# Nanobody mutations against a DeoR-like helix-turn-helix protein

The target is a DeoR-like helix-turn-helix domain-containing protein from Bacillaceae.

Target sequence: MSYPSETMLNRIKDIYLYLYENGSATTSELSEQFGLSDRTIQRDINVLQYNGLVESCRKGEWTTTDKKVKIPKNI

Starting nanobody (VHH), numbered sequentially along the chain: QVQLVESGGGVVQAGGSLRLSCAASGSDYRIFKMAWYRQAPGNVRRLVAAIYRYNSGANYEDSVRGRFTISRDNAENTVSLQMNSLKPEDTAIYYCNVGGRSISTGRFYDSWGQGTQVTVSS

All structures and changes in binding described here are computational predictions, not laboratory measurements.

## Candidate 1: Y52W

The nanobody's CDR2 mutation Y52W has a negative predicted effect relative to the starting design, which is the first incumbent. Tryptophan keeps an aromatic side chain but enlarges it and removes the hydroxyl. Neither design is placed reliably on the target, so no contact explains the difference. The incumbent stays.

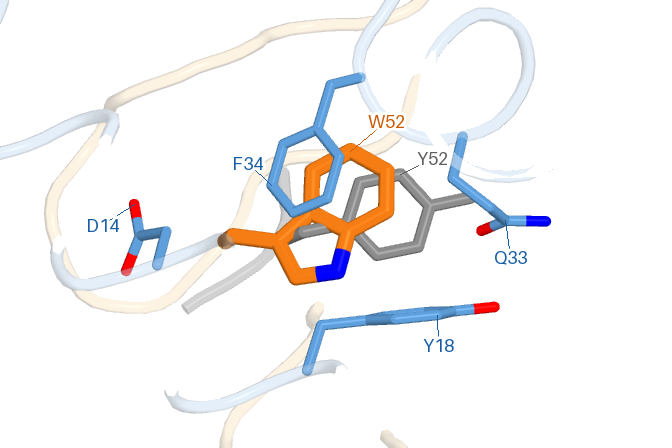
Y52W near target D14, Y18, Q33 and F34, with the old binder overlaid on the new pose; close-ups show old side chains in gray, new ones in orange and target residues in blue. Only one of the repeated predictions is pictured each time, with dashes for its possible hydrogen bonds; the discussion ignores those that don't recur across predictions.

## Candidate 2: F32Y

With F32Y in CDR1, the nanobody is expected to bind about as well as the incumbent. The mutation only adds a hydroxyl to the ring, and the binding orientation remains uncertain. F32 is retained.

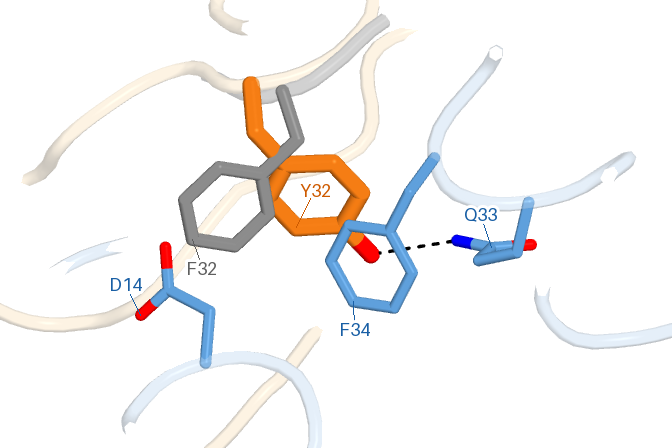
F32Y with target residues D14, Q33 and F34.

## Candidate 3: Y54L, N55T and R101V

Combining Y54L and N55T in CDR2 with R101V in CDR3 gives what is expected to be a weaker binder. An aromatic ring, an amide and a positive charge are removed together. No dependable pose emerges, and the loss cannot be assigned to any one mutation. None is kept.

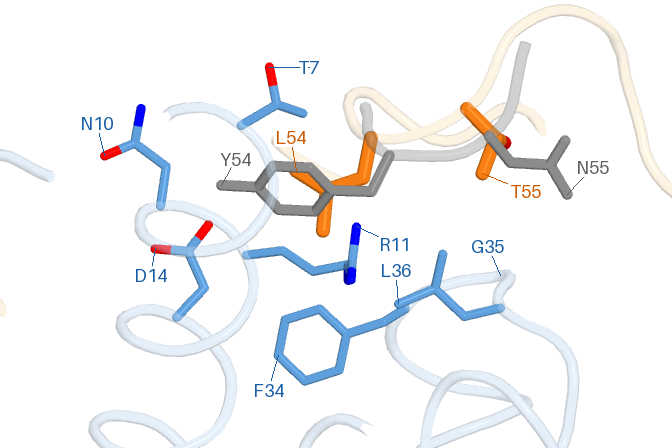
Y54L and N55T beside target T7, N10, R11, D14 and F34 to L36.

## Candidate 4: Y52Q

For Y52Q in CDR2, the predicted effect is negative. Glutamine can form hydrogen bonds, as tyrosine can, but lacks its broad ring surface. With the placement unresolved, it is unclear whether this is the cause. Y52 stays.

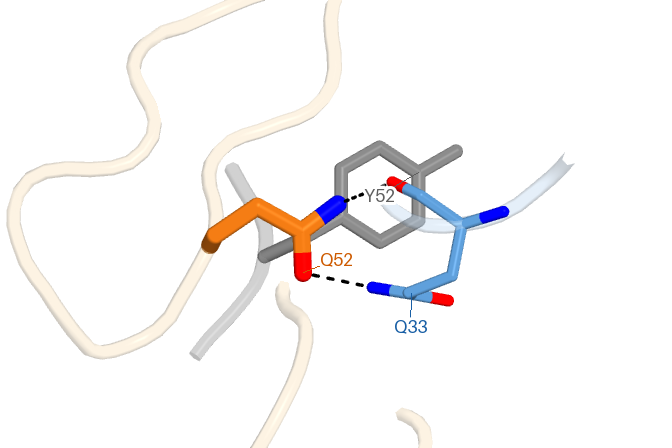
Y52Q and target Q33, with the old binder overlaid on the new pose.

## Candidate 5: Y54F, T105F and F108S

The candidate carrying Y54F in CDR2 and T105F and F108S in CDR3 is expected to bind more weakly. It loses a hydroxyl at position 54, gains a ring at 105 and loses a ring at 108. There is no trustworthy interface against which to judge these changes, and all three are dropped.

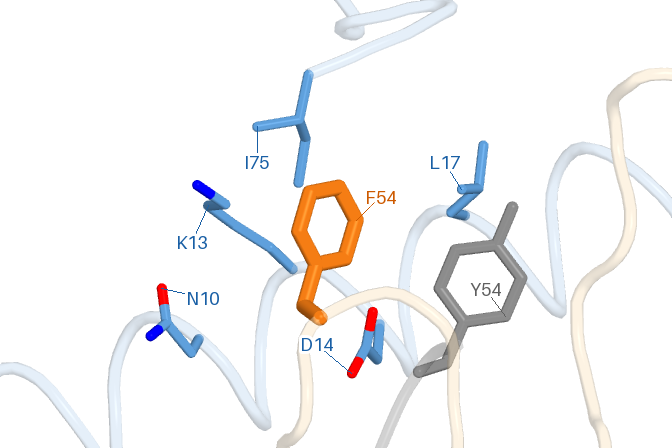
Y54F near target N10, K13, D14, L17 and I75, with the old binder overlaid on the new pose.

## Candidate 6: F108K

On its own, the CDR3 mutation F108K has a negative predicted effect. A flexible, positively charged side chain replaces a rigid, hydrophobic one. The model settles on no orientation for either design, leaving the structural cause open, and the incumbent stands.

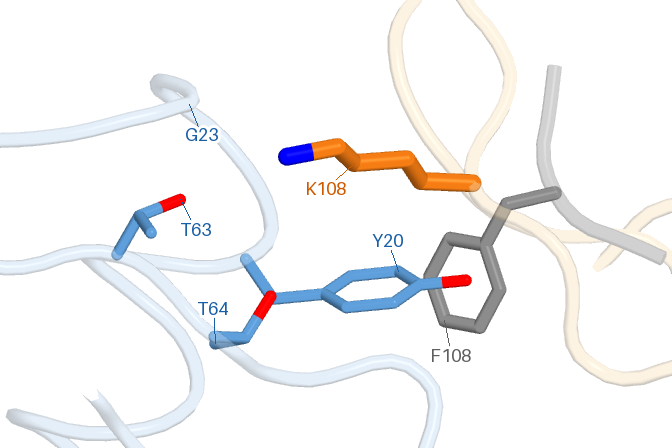
F108K near target Y20, G23, T63 and T64, with the old binder overlaid on the new pose.

## Candidate 7: F108L

F108L is expected to make the nanobody a weaker binder. Leucine preserves the hydrophobic character of this CDR3 position, so the result suggests that hydrophobicity alone cannot replace phenylalanine. The pose is still too uncertain to check this against contacts. F108 remains.

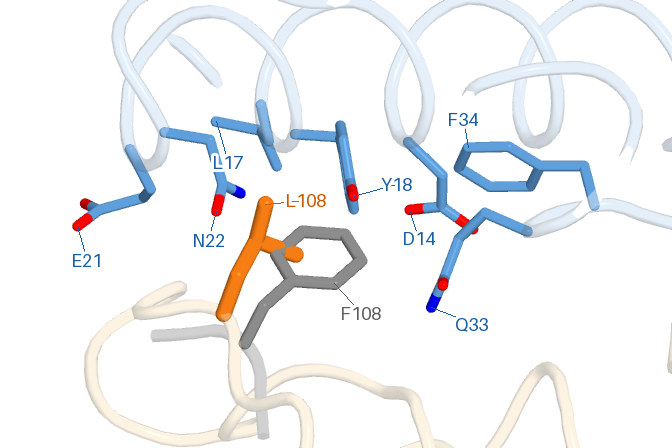
F108L among target D14, L17, Y18, E21, N22, Q33 and F34.

## Candidate 8: F108W

The predicted effect of F108W is roughly neutral. Tryptophan is tolerated where lysine and leucine are not, from which one might infer a preference for a flat aromatic ring at position 108. The larger ring does not resolve the pose, however, and is not adopted.

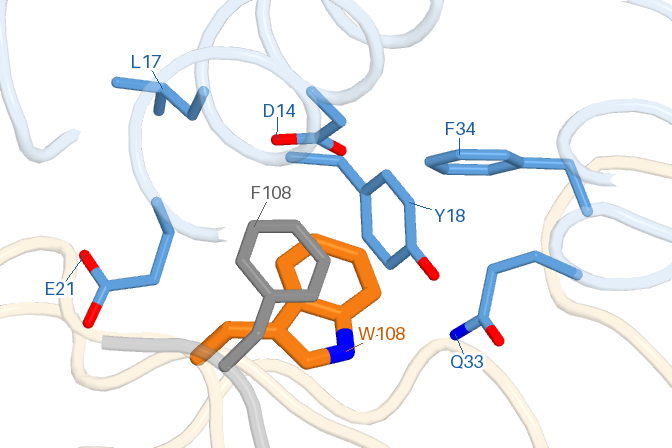
F108W among target D14, L17, Y18, E21, Q33 and F34.

## Candidate 9: R107Y

R107Y, in CDR3, leaves predicted binding essentially unchanged. Exchanging a positive charge for an aromatic ring is a substantial chemical change, so this position may matter little here. No reliable contacts are available for either side chain, and R107 is kept.

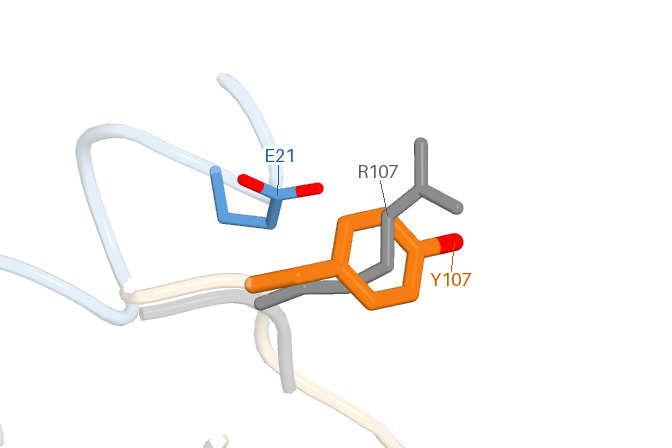
R107Y alongside target E21.

## Candidate 10: R30M, N55L and R101Q

Together, R30M in CDR1, N55L in CDR2 and R101Q in CDR3 have a negative predicted effect. The candidate gives up two positive charges and replaces a polar amide with a hydrophobic side chain. Its placement is ambiguous and the individual contributions cannot be separated. The starting design remains the incumbent.

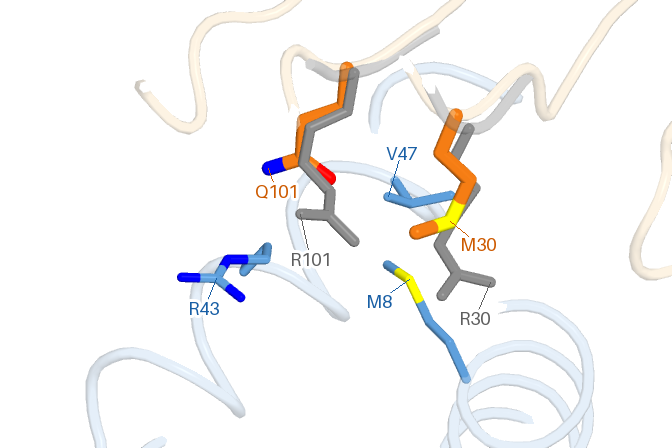
R101Q and R30M with target M8, R43 and V47, the old binder overlaid on the new pose.

## Candidate 11: Y52R

With Y52R in CDR2, a weaker binder is expected. Arginine, like tryptophan and glutamine, fails to stand in for tyrosine, which hints that the particular size and shape of Y52 matter. No credible pose is available to show why. The mutation is discarded.

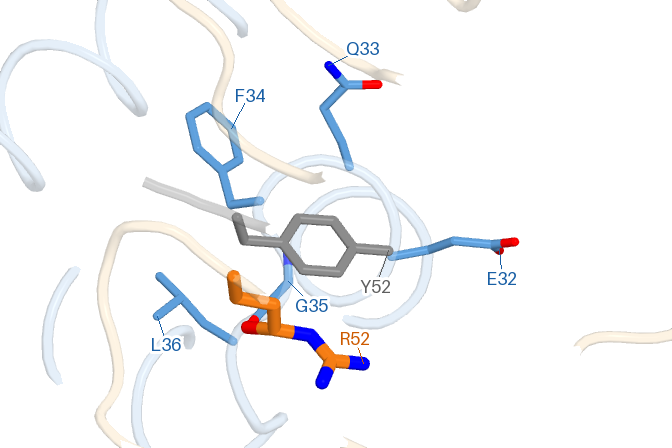
Y52R next to target residues E32 to L36.

## Candidate 12: R30K

The CDR1 mutation R30K is expected to give a stronger binder. Whereas the R30 design has no well-defined orientation, this candidate adopts one, in which K30 forms a salt bridge with target D14 and rests against I75, the last residue of the target chain.

Both side chains are positive, so charge alone cannot explain the gain. Lysine's compact amino group may fit between the D14 helix and the target's tail more easily than arginine's broad guanidinium group, although there are no reliable R30 contacts for comparison. The R30K design becomes the incumbent.

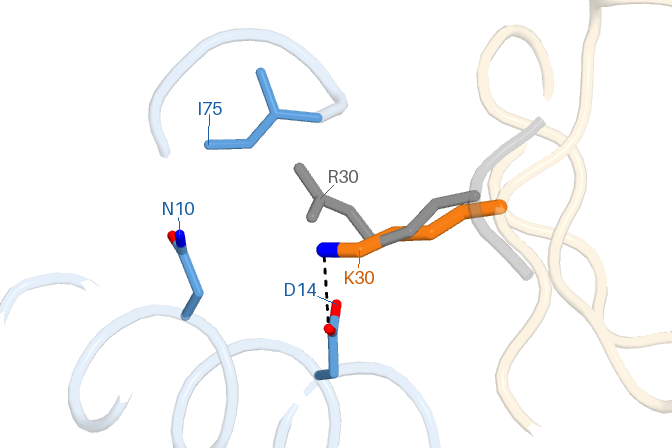
R30K with target N10, D14 and I75.

## Candidate 13: G99F

Adding G99F in CDR3 has a strongly negative predicted effect. In the incumbent, G99 makes no persistent contact with the target; with phenylalanine there, the defined pose is lost. The ring may crowd its neighbors, or the loss of glycine's flexibility may alter the loop in this background, but the contacts establish neither explanation. G99 is retained.

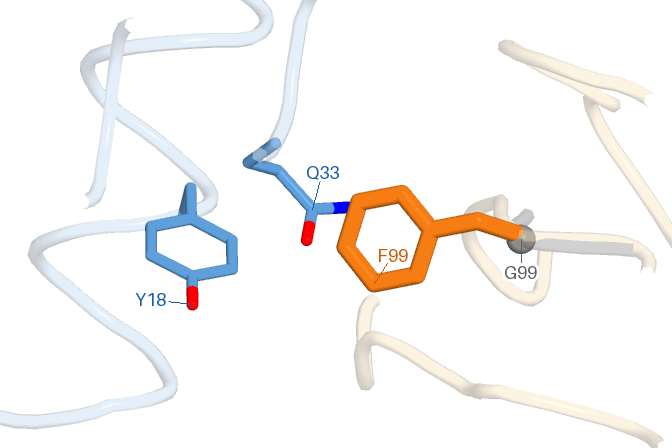
G99F near target Y18 and Q33, with the variant overlaid on the earlier design's pose.

## Candidate 14: Y52L, R101K and I103Q

Y52L in CDR2, with R101K and I103Q in CDR3, is expected to be a much weaker binder. In the incumbent, Y52 lies against target F34 and G35, and I103 against target N74. The nanobody's R101 forms a salt bridge with target D14, touches L17 and hydrogen-bonds to the backbone of I75.

The candidate no longer docks in a defined way. Lysine keeps the charge at 101 but may lack the reach and hydrogen-bonding capacity to join the helix and tail as arginine does. The altered packing at 52 or 103 could equally be responsible. The incumbent is unchanged.

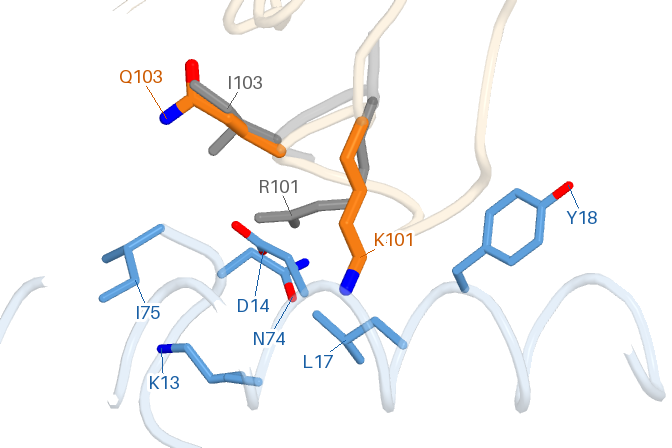
R101K and I103Q near target K13, D14, L17, Y18, N74 and I75, with the variant overlaid on the earlier design's pose.

## Candidate 15: Y52R

Y52R, now made in the K30 background, has a large negative predicted effect. The tyrosine's packing against target F34 and G35 gives way to an unresolved pose. This patch, where a helix turns into a loop, offers a nonpolar ring and exposed backbone. It plausibly suits a flat ring of moderate size better than the flexible arginine and glutamine or the bulkier tryptophan. Y52 is kept.

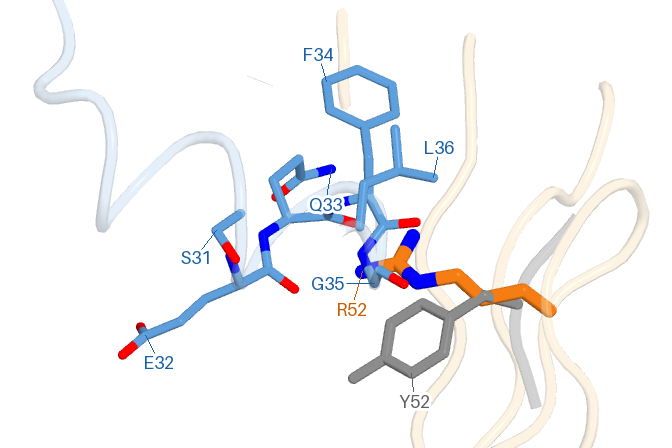
Y52R beside target residues S31 to L36, with the variant overlaid on the earlier design's pose.

## Candidate 16: I103L

For I103L in CDR3, the predicted effect is positive. I103 touches target N74, whereas L103 reaches I75 as well. The two side chains have the same size and similar hydrophobicity, but leucine branches farther from the backbone, which may let it lie more closely along the target's tail. L103 joins K30 in the new incumbent.

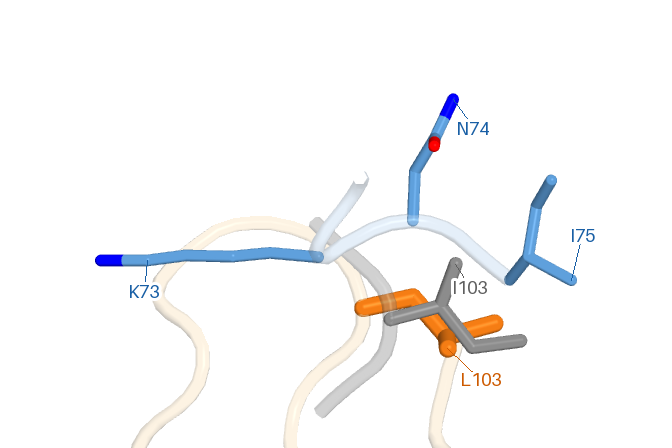
I103L against target K73, N74 and I75.

## Candidate 17: K30Y, Y54K and L103V

A far weaker binder is expected from K30Y in CDR1, Y54K in CDR2 and L103V in CDR3. In the incumbent, K30 pairs with target D14, despite sitting near the like charge of target K13. Y54 packs along target N10, R11 and D14 and hydrogen-bonds to D14, while L103 covers target N74 and I75.

The candidate has no stable placement. Tyrosine cannot form the salt bridge at 30, lysine at 54 could be repelled by target R11, and valine shortens the reach at 103. Any of these might contribute, and none is carried forward.

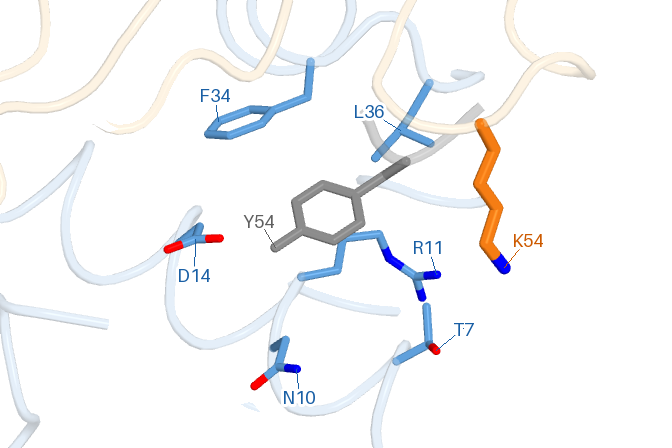
Y54K near target T7, N10, R11, D14, F34 and L36, with the variant overlaid on the earlier design's pose.

## Candidate 18: N55Q, G99F and F108H

With N55Q in CDR2 and G99F and F108H in CDR3, the nanobody is expected to be a stronger binder. Q55 preserves the hydrogen bond that N55 makes to the backbone of target G35. Where G99 has no lasting contact, F99 packs against target Y18, Q33 and F34. F108 lies against target L17, Y18 and E21; H108 keeps the packing on L17 and Y18 and hydrogen-bonds to E21, including through a backbone interaction. Histidine thus retains an aromatic ring while offering polar atoms to the acidic edge of this patch.

Elsewhere, the nanobody's D110 gains a hydrogen bond to target Q33, and Y54 loses its packing on target N10. K30 and R101 are no longer close to target K13, which may ease repulsion.

G99F is strongly unfavorable in candidate 13, so its accommodation here appears to depend on context. The smaller ring at 108 might make room for it, but Q55 and L103 also differ from that candidate. No single mutation can be credited, and all three are kept.

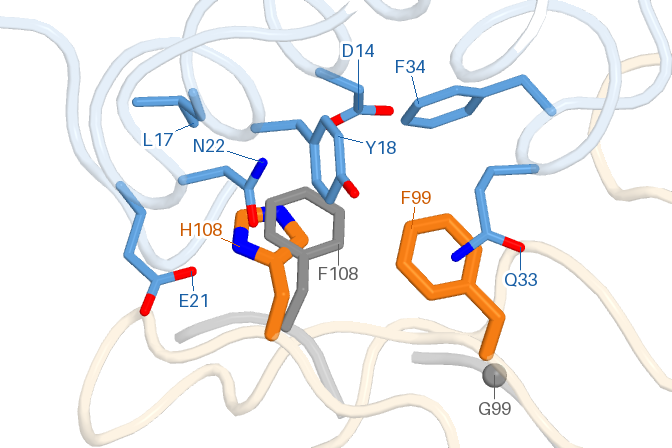
F108H and G99F among target D14, L17, Y18, E21, N22, Q33 and F34.

## The final design and what the target favors

Candidate 18 is the best design overall. It carries R30K, N55Q, G99F, I103L and F108H, has a confidently modelled interface, and is expected to be a much stronger binder than the starting nanobody.

Final sequence: QVQLVESGGGVVQAGGSLRLSCAASGSDYKIFKMAWYRQAPGNVRRLVAAIYRYQSGANYEDSVRGRFTISRDNAENTVSLQMNSLKPEDTAIYYCNVFGRSLSTGRHYDSWGQGTQVTVSS

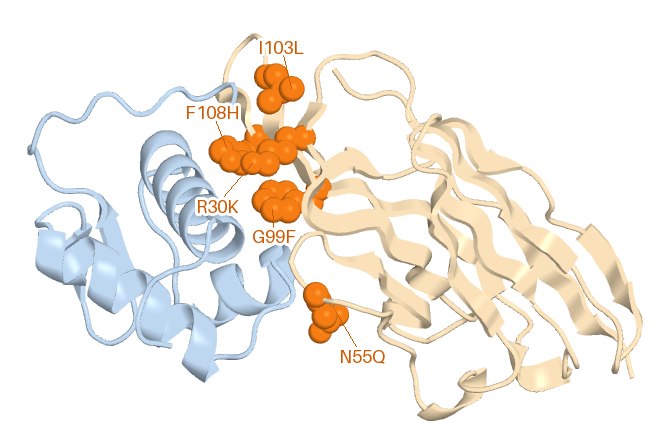
The final complex, with the target in pale blue, the nanobody in pale orange and side chains that differ from the start as orange spheres.

The predictions favor an interface centered on target D14, met by positive side chains at nanobody positions 30 and 101 and a tyrosine at 54. Lysine is preferred to arginine at 30. K30 and R101 also hydrogen-bond to the backbone of the target's tail, while Y54 rests on target T7 and R11. Leucine is preferred to isoleucine at 103, although in the final model it retains only the contact with target N74.

Around target L17, Y18 and F34, the models favor aromatic side chains: F32 against D14 and F34, Y52 against F34 and G35, F99 against Y18, Q33 and F34, and H108 against L17 and Y18. Hydrogen bonds line this surface, from Q55 to target G35, H108 to target E21 and D110 to target Q33.

The predictions argue against replacing Y52, putting lysine or leucine at 108, or introducing F99 without its accompanying mutations. Changes to Y54 and R101, or loss of the charge at 30, also warrant caution, though these appear only in combinations, all of which are expected to bind more weakly.